Substitutions in a minibinder against MPN domain-containing protein

The target was MPN domain-containing protein: MKIDRMALDEIRRHAEAGYPNEICGLLVAAKGDSVVAETRPIRNTVVDRARDRYELDPIEYIRAQKECDERGLDVLGYYHSHPDHPAQASSTDAERSWAGASYLIVSCVQGRCVDQNSFRAERDGGPLRQEELVVA

The starting binder was: GRWERLMRIFRQFSPLYIRNGGISRETAIEAFDAYFGDDVESEEDLEYYREDLEEFLRLYEELRARVEAAR

Predicted structure:
């Protein structure tokens, strides 16, 4: 995955501001472009607390996707943070993944982002394979 | 196309979310409305909206079945 430095810096600031909580968002490019040039943060809101599930609200992602579509932008993937854990894909990260999208994981340790890695799923639901991350 | 836009909606429900409880029909309608509902301004728009929603629900059942079969 290719990402602009400014977009990566935005993701790192988002993750640090949200520490110690996990944050997430969309990786956004100009239409037809393969370089992530901006981000769309998503609030990490629990949808079904009665069953103690910590799932992202799909409606917030749908609204963000609509905004990107209205502006003629492409969503190339997703990002989230691992507070106090490595920038490595978990089995849960894999089970959440769709084939064809990039998944950027940012590690923040003690409130500072220290690492980032990008992944793609081989199939819907994983496994996730690390891909090269190129900062432009 | 129409299929690609409907798939963009559906892909916001992760495979894990679908497997853990499945998307209820009510949640699928809410998702469709979150993407398309603000575009309805006339009676003609409302008729297209109803037609698109019926197609979305048909596709939703197909996609739900595919995710469950991939277990």
């Amino acid at each position: 995955m290719k990402i602009d430095r400014m977009a990566l810096d935005e993701i790192r600031r988002h993750a640090e501001a949200g520490y110690p909580n996990e944050i997430c968002g969309l990786l956004v490019a100009a239409k037809g472009d393969s370089v992530v040039a901006e981000t769309r943060p998503i609030r990490n809101t629990v949808v079904d607390r009665a069953r103690d599930r910590y799932e992202l609200d799909p409606i917030e992602y749908i609204r963000a996707q609509k905004e990107c579509d209205e502006r003629g932008l492409d969503v190339l993937g997703y990002y989230h943070s691992h507070p106090d854990h490595p920038a490595q894909a978990s089995s849960t990260d894999a089970e959440r993944s769709w084939a064809g999208a990039s998944y950027l994981i940012v590690s923040c340790v003690q409130g500072r982002c220290v690492d980032q890695n990008s992944f793609r799923a081989e199939r819907d639901g994983g496994p996730l394979r690390q891909e090269e991350l190129v900062v432009a | 196309g129409r299929w690609e836009r409907l798939m963009r909606i559906f892909r916001q429900f992760s495979p894990l979310y679908i497997r853990n409880g499945g998307i209820s029909r009510e949640t699928a309608i809410e998702a469709f409305d979150a993407y398309f509902g603000d575009d309805v301004e006339s009676e003609e728009d409302l008729e297209y909206y109803r037609e698109d929603l019926e197609e979305f629900l048909r596709l939703y059942e197909e996609l739900r079945a595919r995710v469950e079969a991939a277990r």

All structures and effects described here came from computation, and none was measured in an experiment.

The first variant, Leu16Gly/Asp38Ser, was predicted to be severely damaging. In the starting baseline, Leu16 in the binder's first helix lay against target Glu95 and Arg96, while Asp38 in the second helix formed a salt bridge with target Lys66. The variant had no reliable pose, and either substitution could have been responsible.

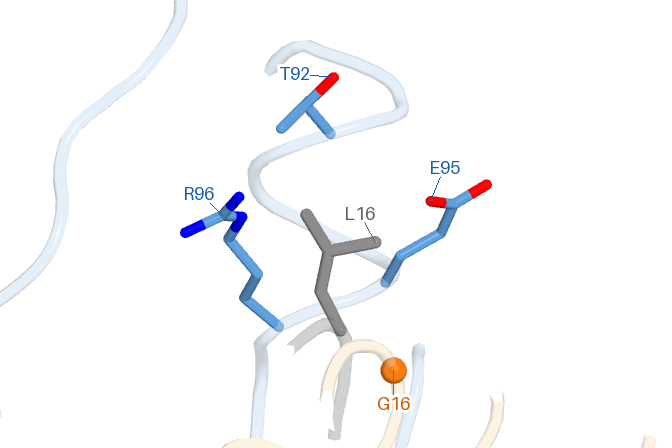
Leu16Gly is shown near Thr92, Glu95 and Arg96, with the old side chain gray, the new residue orange and the target's residues blue. Only one of the repeated predictions is pictured each time, with dashes for its possible hydrogen bonds; the text follows the consensus of the predictions, so the two can differ.

With Tyr35Pro, predicted affinity fell sharply. This second-helix tyrosine had touched target Ile62, Gln65 and Lys66 and hydrogen-bonded to Asp69. No dependable pose emerged, plausibly because proline both removed those side-chain contacts and strained the helix.

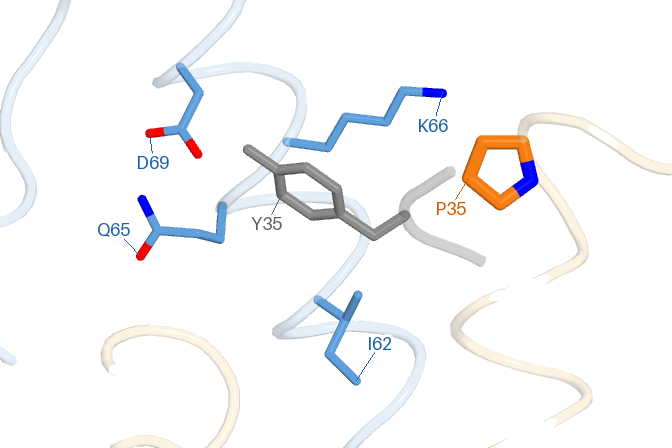
Tyr35Pro is overlaid on the baseline pose beside target Ile62, Gln65, Lys66 and Asp69.

Leu16Ala was predicted to be damaging, and the binder could not be placed with confidence. Alanine could in principle keep leucine's backbone hydrogen bond to target Glu95, so the loss suggested that the larger hydrophobic side chain mattered.

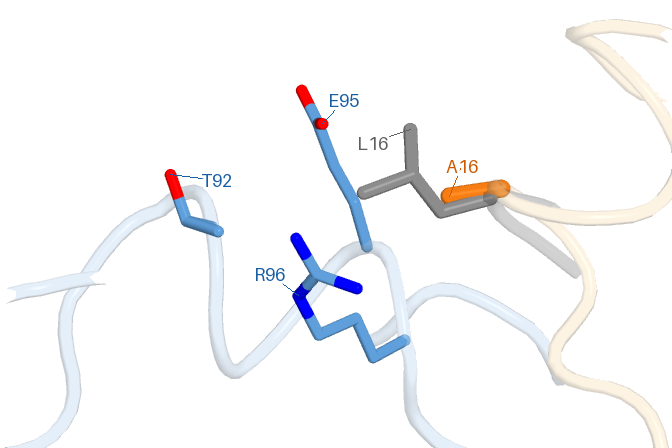
Leu16Ala is shown with target Thr92, Glu95 and Arg96.

Tyr17Lys, in the first helix, lowered predicted affinity. The ring had rested on target Glu55 and Pro58. Lysine might have paired with the glutamate, but no convincing pose resulted, perhaps because a flexible chain could not replace a broad aromatic face.

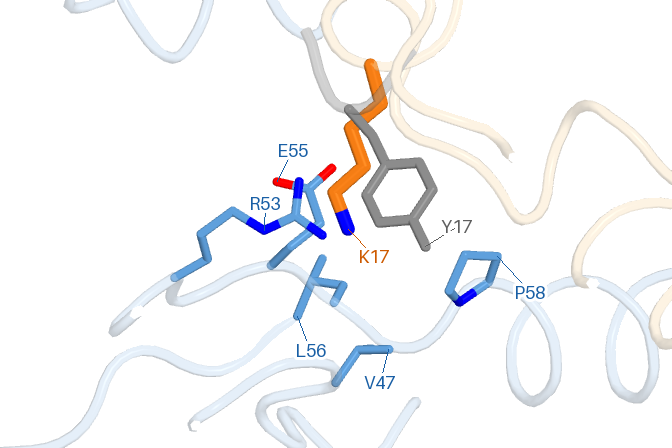
Tyr17Lys is overlaid on the baseline pose near target Glu55, Leu56 and Pro58.

Pro15Ala raised predicted affinity greatly and became the baseline. Proline had contacted target Arg96, Ser97 and Trp98, whereas alanine touched only Trp98. The whole pose shifted: binder Leu16 reached target Leu56, and binder Gln12 moved its packing from target Tyr61 to Gln65 while gaining a backbone hydrogen bond to Tyr61. Binder Arg11 lost its backbone bond to target Trp98. Proline lacks the amide hydrogen that a helix uses, so removing it may have let the first helix settle better.

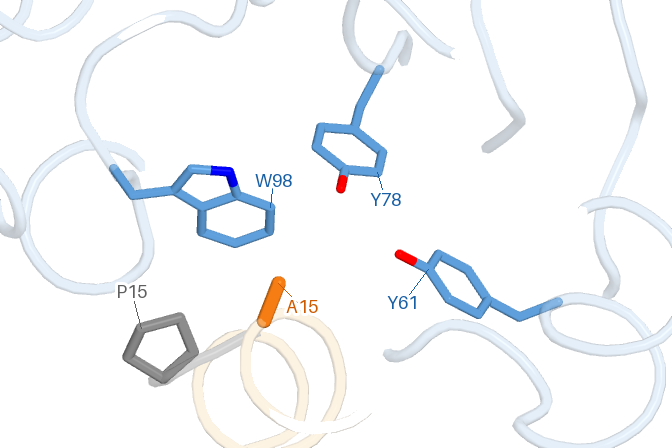
Pro15Ala is shown near target Tyr61, Tyr78 and Trp98, with the old binder overlaid on the new pose.

On this baseline, Asn20Gln was predicted to be damaging. At this first-helix position, both amides touched target Glu55 and hydrogen-bonded to the backbone of Leu56. Elsewhere, binder Gln12 lost its bond to target Tyr61, but other contacts formed, leaving no clear explanation.

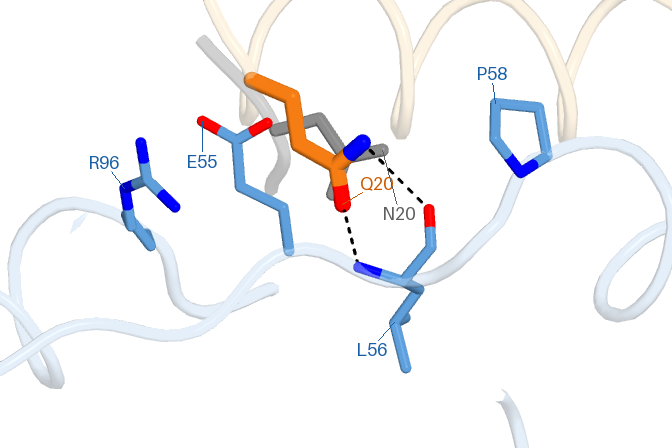
Asn20Gln is shown with target Glu55, Leu56, Pro58 and Arg96.

Predicted affinity fell steeply with Ile9His/Tyr35Ile. Position 9, in the first helix, only grazed the target with either residue. Ile35 kept the contact with target Ile62 and the backbone bond to Lys66, but lost tyrosine's packing against Lys66 and Asp69 and its hydrogen bond to Asp69. The salt bridge from binder Asp39 to target Lys66 also disappeared. This pointed toward position 35 without isolating it.

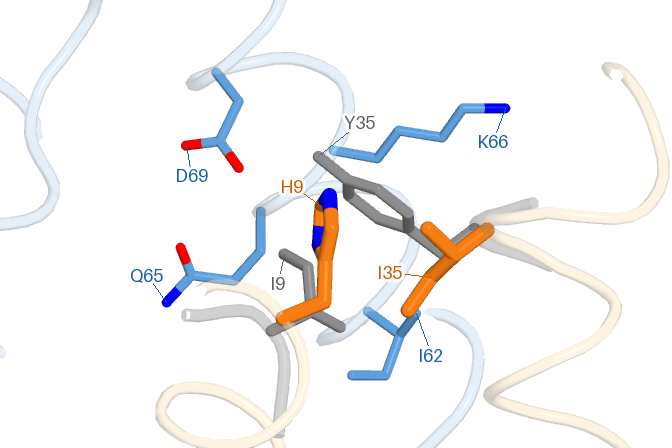
Ile9His/Tyr35Ile is shown with target Ile62, Gln65, Lys66 and Asp69.

Ile9Lys/Glu30Asp was predicted to be highly damaging and gave no trustworthy pose. Binder Ile9 had only brushed target Gln65 and Asp69, and Glu30, in the second helix, had scarcely reached target Ile59. Such light contacts did not explain so large a loss.

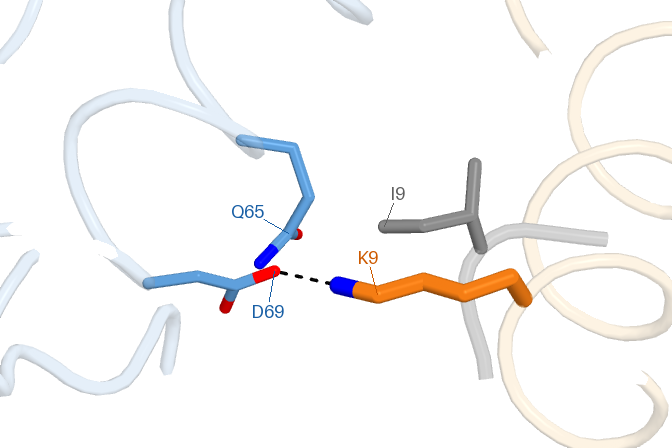
Ile9Lys is shown beside target Gln65 and Asp69.

Trp3Arg/Ile9Phe was predicted to be advantageous, and both substitutions were carried forward. Position 3, early in the first helix, made no lasting target contact before or after. Phe9 packed against target Ile62, while binder Arg8 gained packing with target Asp69 and binder Arg19 a hydrogen bond to target Tyr54. The gain came despite binder Arg5 approaching the like-charged target Lys66. The ring's longer hydrophobic reach was a plausible cause, although neither substitution was tested alone.

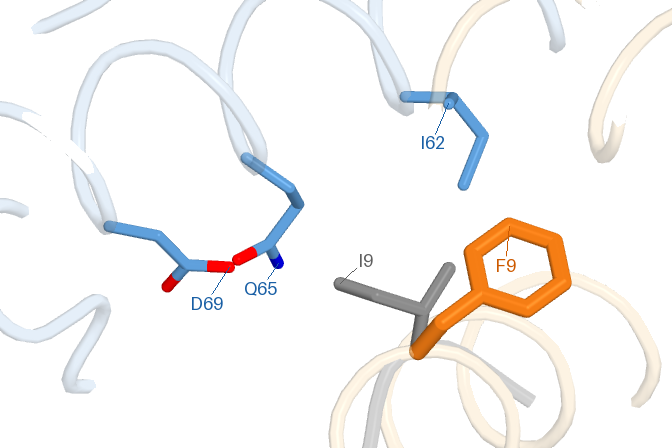
Ile9Phe is shown with target Ile62, Gln65 and Asp69.

Asn20Lys brought a large fall in predicted affinity. Lysine formed a salt bridge with target Glu55 and touched Pro58, but gave up the hydrogen bond to the Leu56 backbone. Binder Leu16, Ile18 and Arg19 lost contacts too. The new charge pair apparently could not make up for disturbing this stretch of helix.

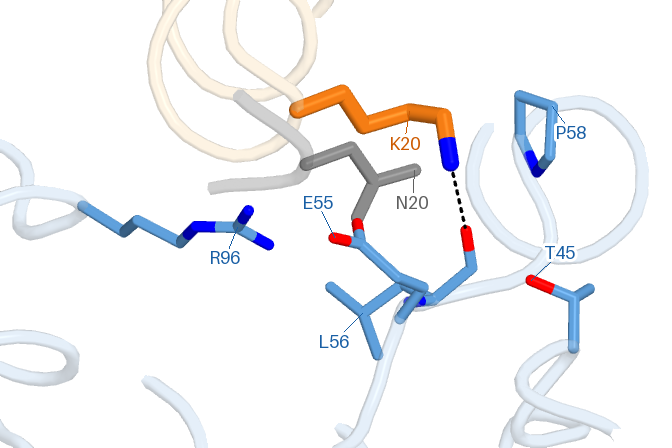
Asn20Lys is shown near target Glu55, Leu56 and Pro58.

Gly21Trp, in the loop after the first helix, was predicted to be tolerated, and the baseline stayed as it was. Glycine had hardly reached target Arg96, whereas tryptophan lay against both Glu95 and Arg96. Binder Arg8, however, lost its packing and salt bridge with target Asp69, so the gains and losses may have cancelled.

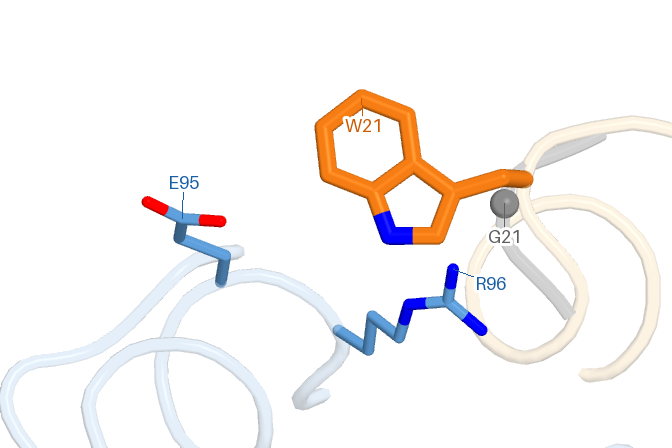
Gly21Trp is shown beside target Glu95 and Arg96.

For Asn20Trp, predicted affinity fell heavily, and no reliable pose was found. All three replacements for this asparagine were larger than it, which suggested that the space beside target Glu55 and Leu56 suited a short polar side chain.

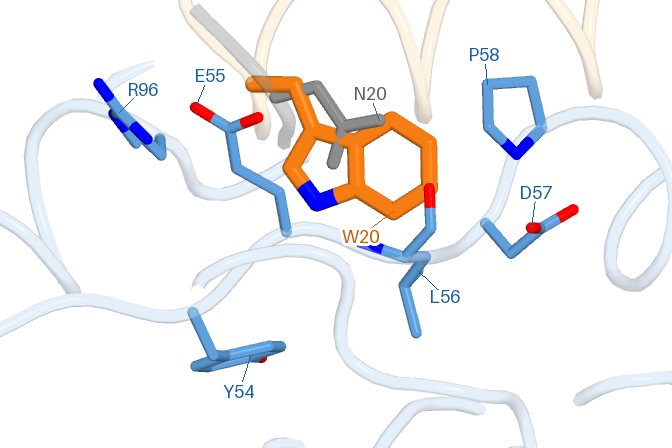
Asn20Trp is overlaid on the baseline pose near target Glu55, Leu56, Asp57 and Pro58.

Predicted affinity rose with Arg19Met, which joined the baseline. This first-helix arginine had hydrogen-bonded to target Tyr54 and leaned on Tyr54, Leu56 and Arg96, bringing two positive charges close together. Methionine instead nestled against target Leu56, Tyr78 and Tyr103. Relief of that repulsion and a better hydrophobic fit probably outweighed the lost hydrogen bonds.

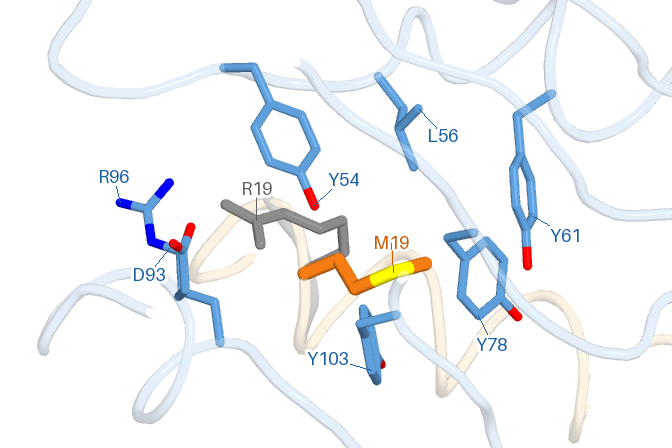
Arg19Met is shown among target Tyr54, Leu56, Tyr78, Arg96 and Tyr103.

Phe9Tyr/Ala31Arg was predicted to be very damaging and left the pose uncertain. Binder Phe9 had rested on target Ile62, and Ala31, in the second helix, had skimmed target Ile59 and Ile62. Both substitutions added bulk and polarity near this hydrophobic patch, so either might have disrupted it.

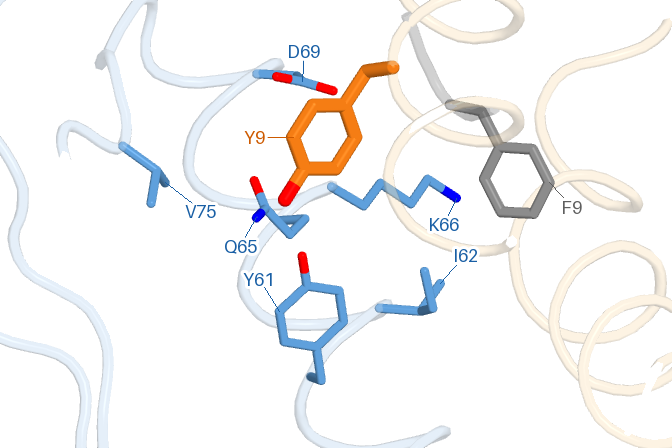
Phe9Tyr is overlaid on the baseline pose near target Tyr61, Ile62, Gln65 and Lys66.

Ala31Leu left predicted affinity about the same and was not kept. Leucine made fuller contact than alanine, reaching target Pro58, Ile59 and Ile62, but binder Ala34 lost its contact with Ile59. One piece of packing seemed to have been traded for another.

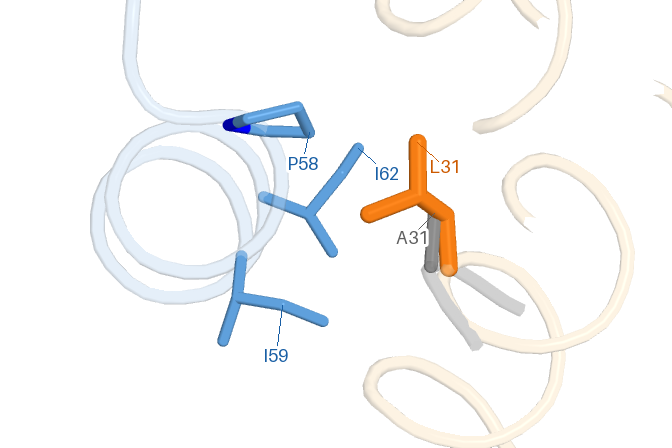
Ala31Leu is shown with target Pro58, Ile59 and Ile62.

Ile18Arg, in the first helix, was predicted to be tolerated but did not enter the baseline. Isoleucine had touched target Arg96, Trp98 and Asp124. Arginine kept only Asp124 and formed a salt bridge with it, which may have compensated for the lost packing.

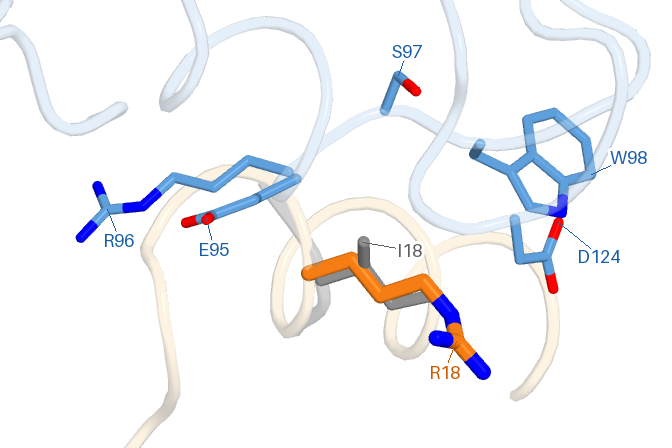
Ile18Arg is shown near target Arg96, Trp98 and Asp124.

With Met19Val, predicted affinity fell. Valine touched target Tyr54 and Leu56 but no longer reached Tyr78 or Tyr103. Being hydrophobic was apparently not enough here without methionine's length.

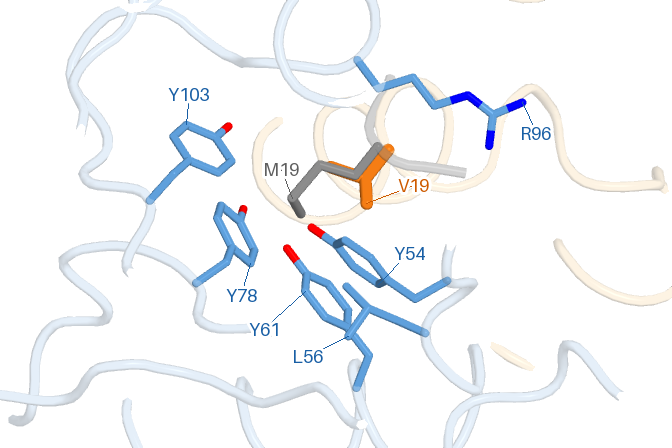
Met19Val is shown among target Tyr54, Leu56, Tyr78 and Tyr103.

The best design overall carried Trp3Arg/Ile9Phe/Pro15Ala/Arg19Met. It had a confidently modelled interface and was predicted to bind far better than the start.

Its sequence was: GRRERLMRFFRQFSALYIMNGGISRETAIEAFDAYFGDDVESEEDLEYYREDLEEFLRLYEELRARVEAAR

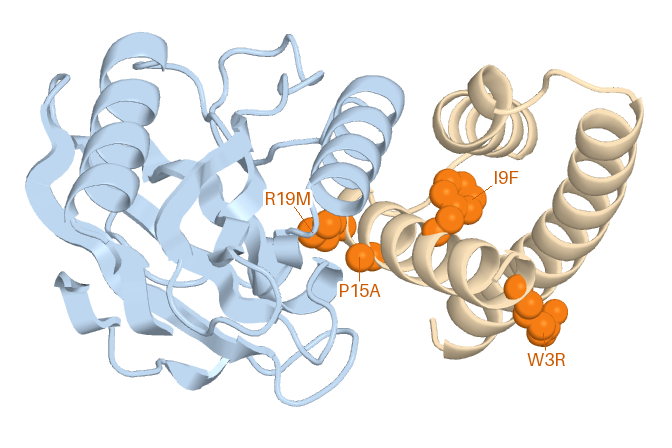
The final complex is shown with the target pale blue, the binder pale orange and the side chains that differ from the start as orange spheres.

Taken together, the predictions favored a first helix with alanine rather than proline at position 15, beside target Trp98, and a hydrophobic face around it. That face included Leu16 against target Leu56, Pro58 and Tyr61, and a long, uncharged Met19 reaching target Tyr78 and Tyr103. Phe9 on target Ile62 also belonged to it, although its benefit was seen only together with binder Arg3. Among polar contacts, the predictions favored a compact Asn20 bonded to the target's Leu56 backbone, and Tyr35 lying across target Ile62 and Lys66 while bonding to Asp69. Binder Arg8 and Asp39 added salt bridges to target Asp69 and Lys66, respectively.

Binder positions 18, 21 and 31 each accepted a larger residue without predicted gain. The predictions argued against proline at 15 or 35, a smaller residue at 16, lysine at 17, arginine or valine at 19, and a larger side chain at 20.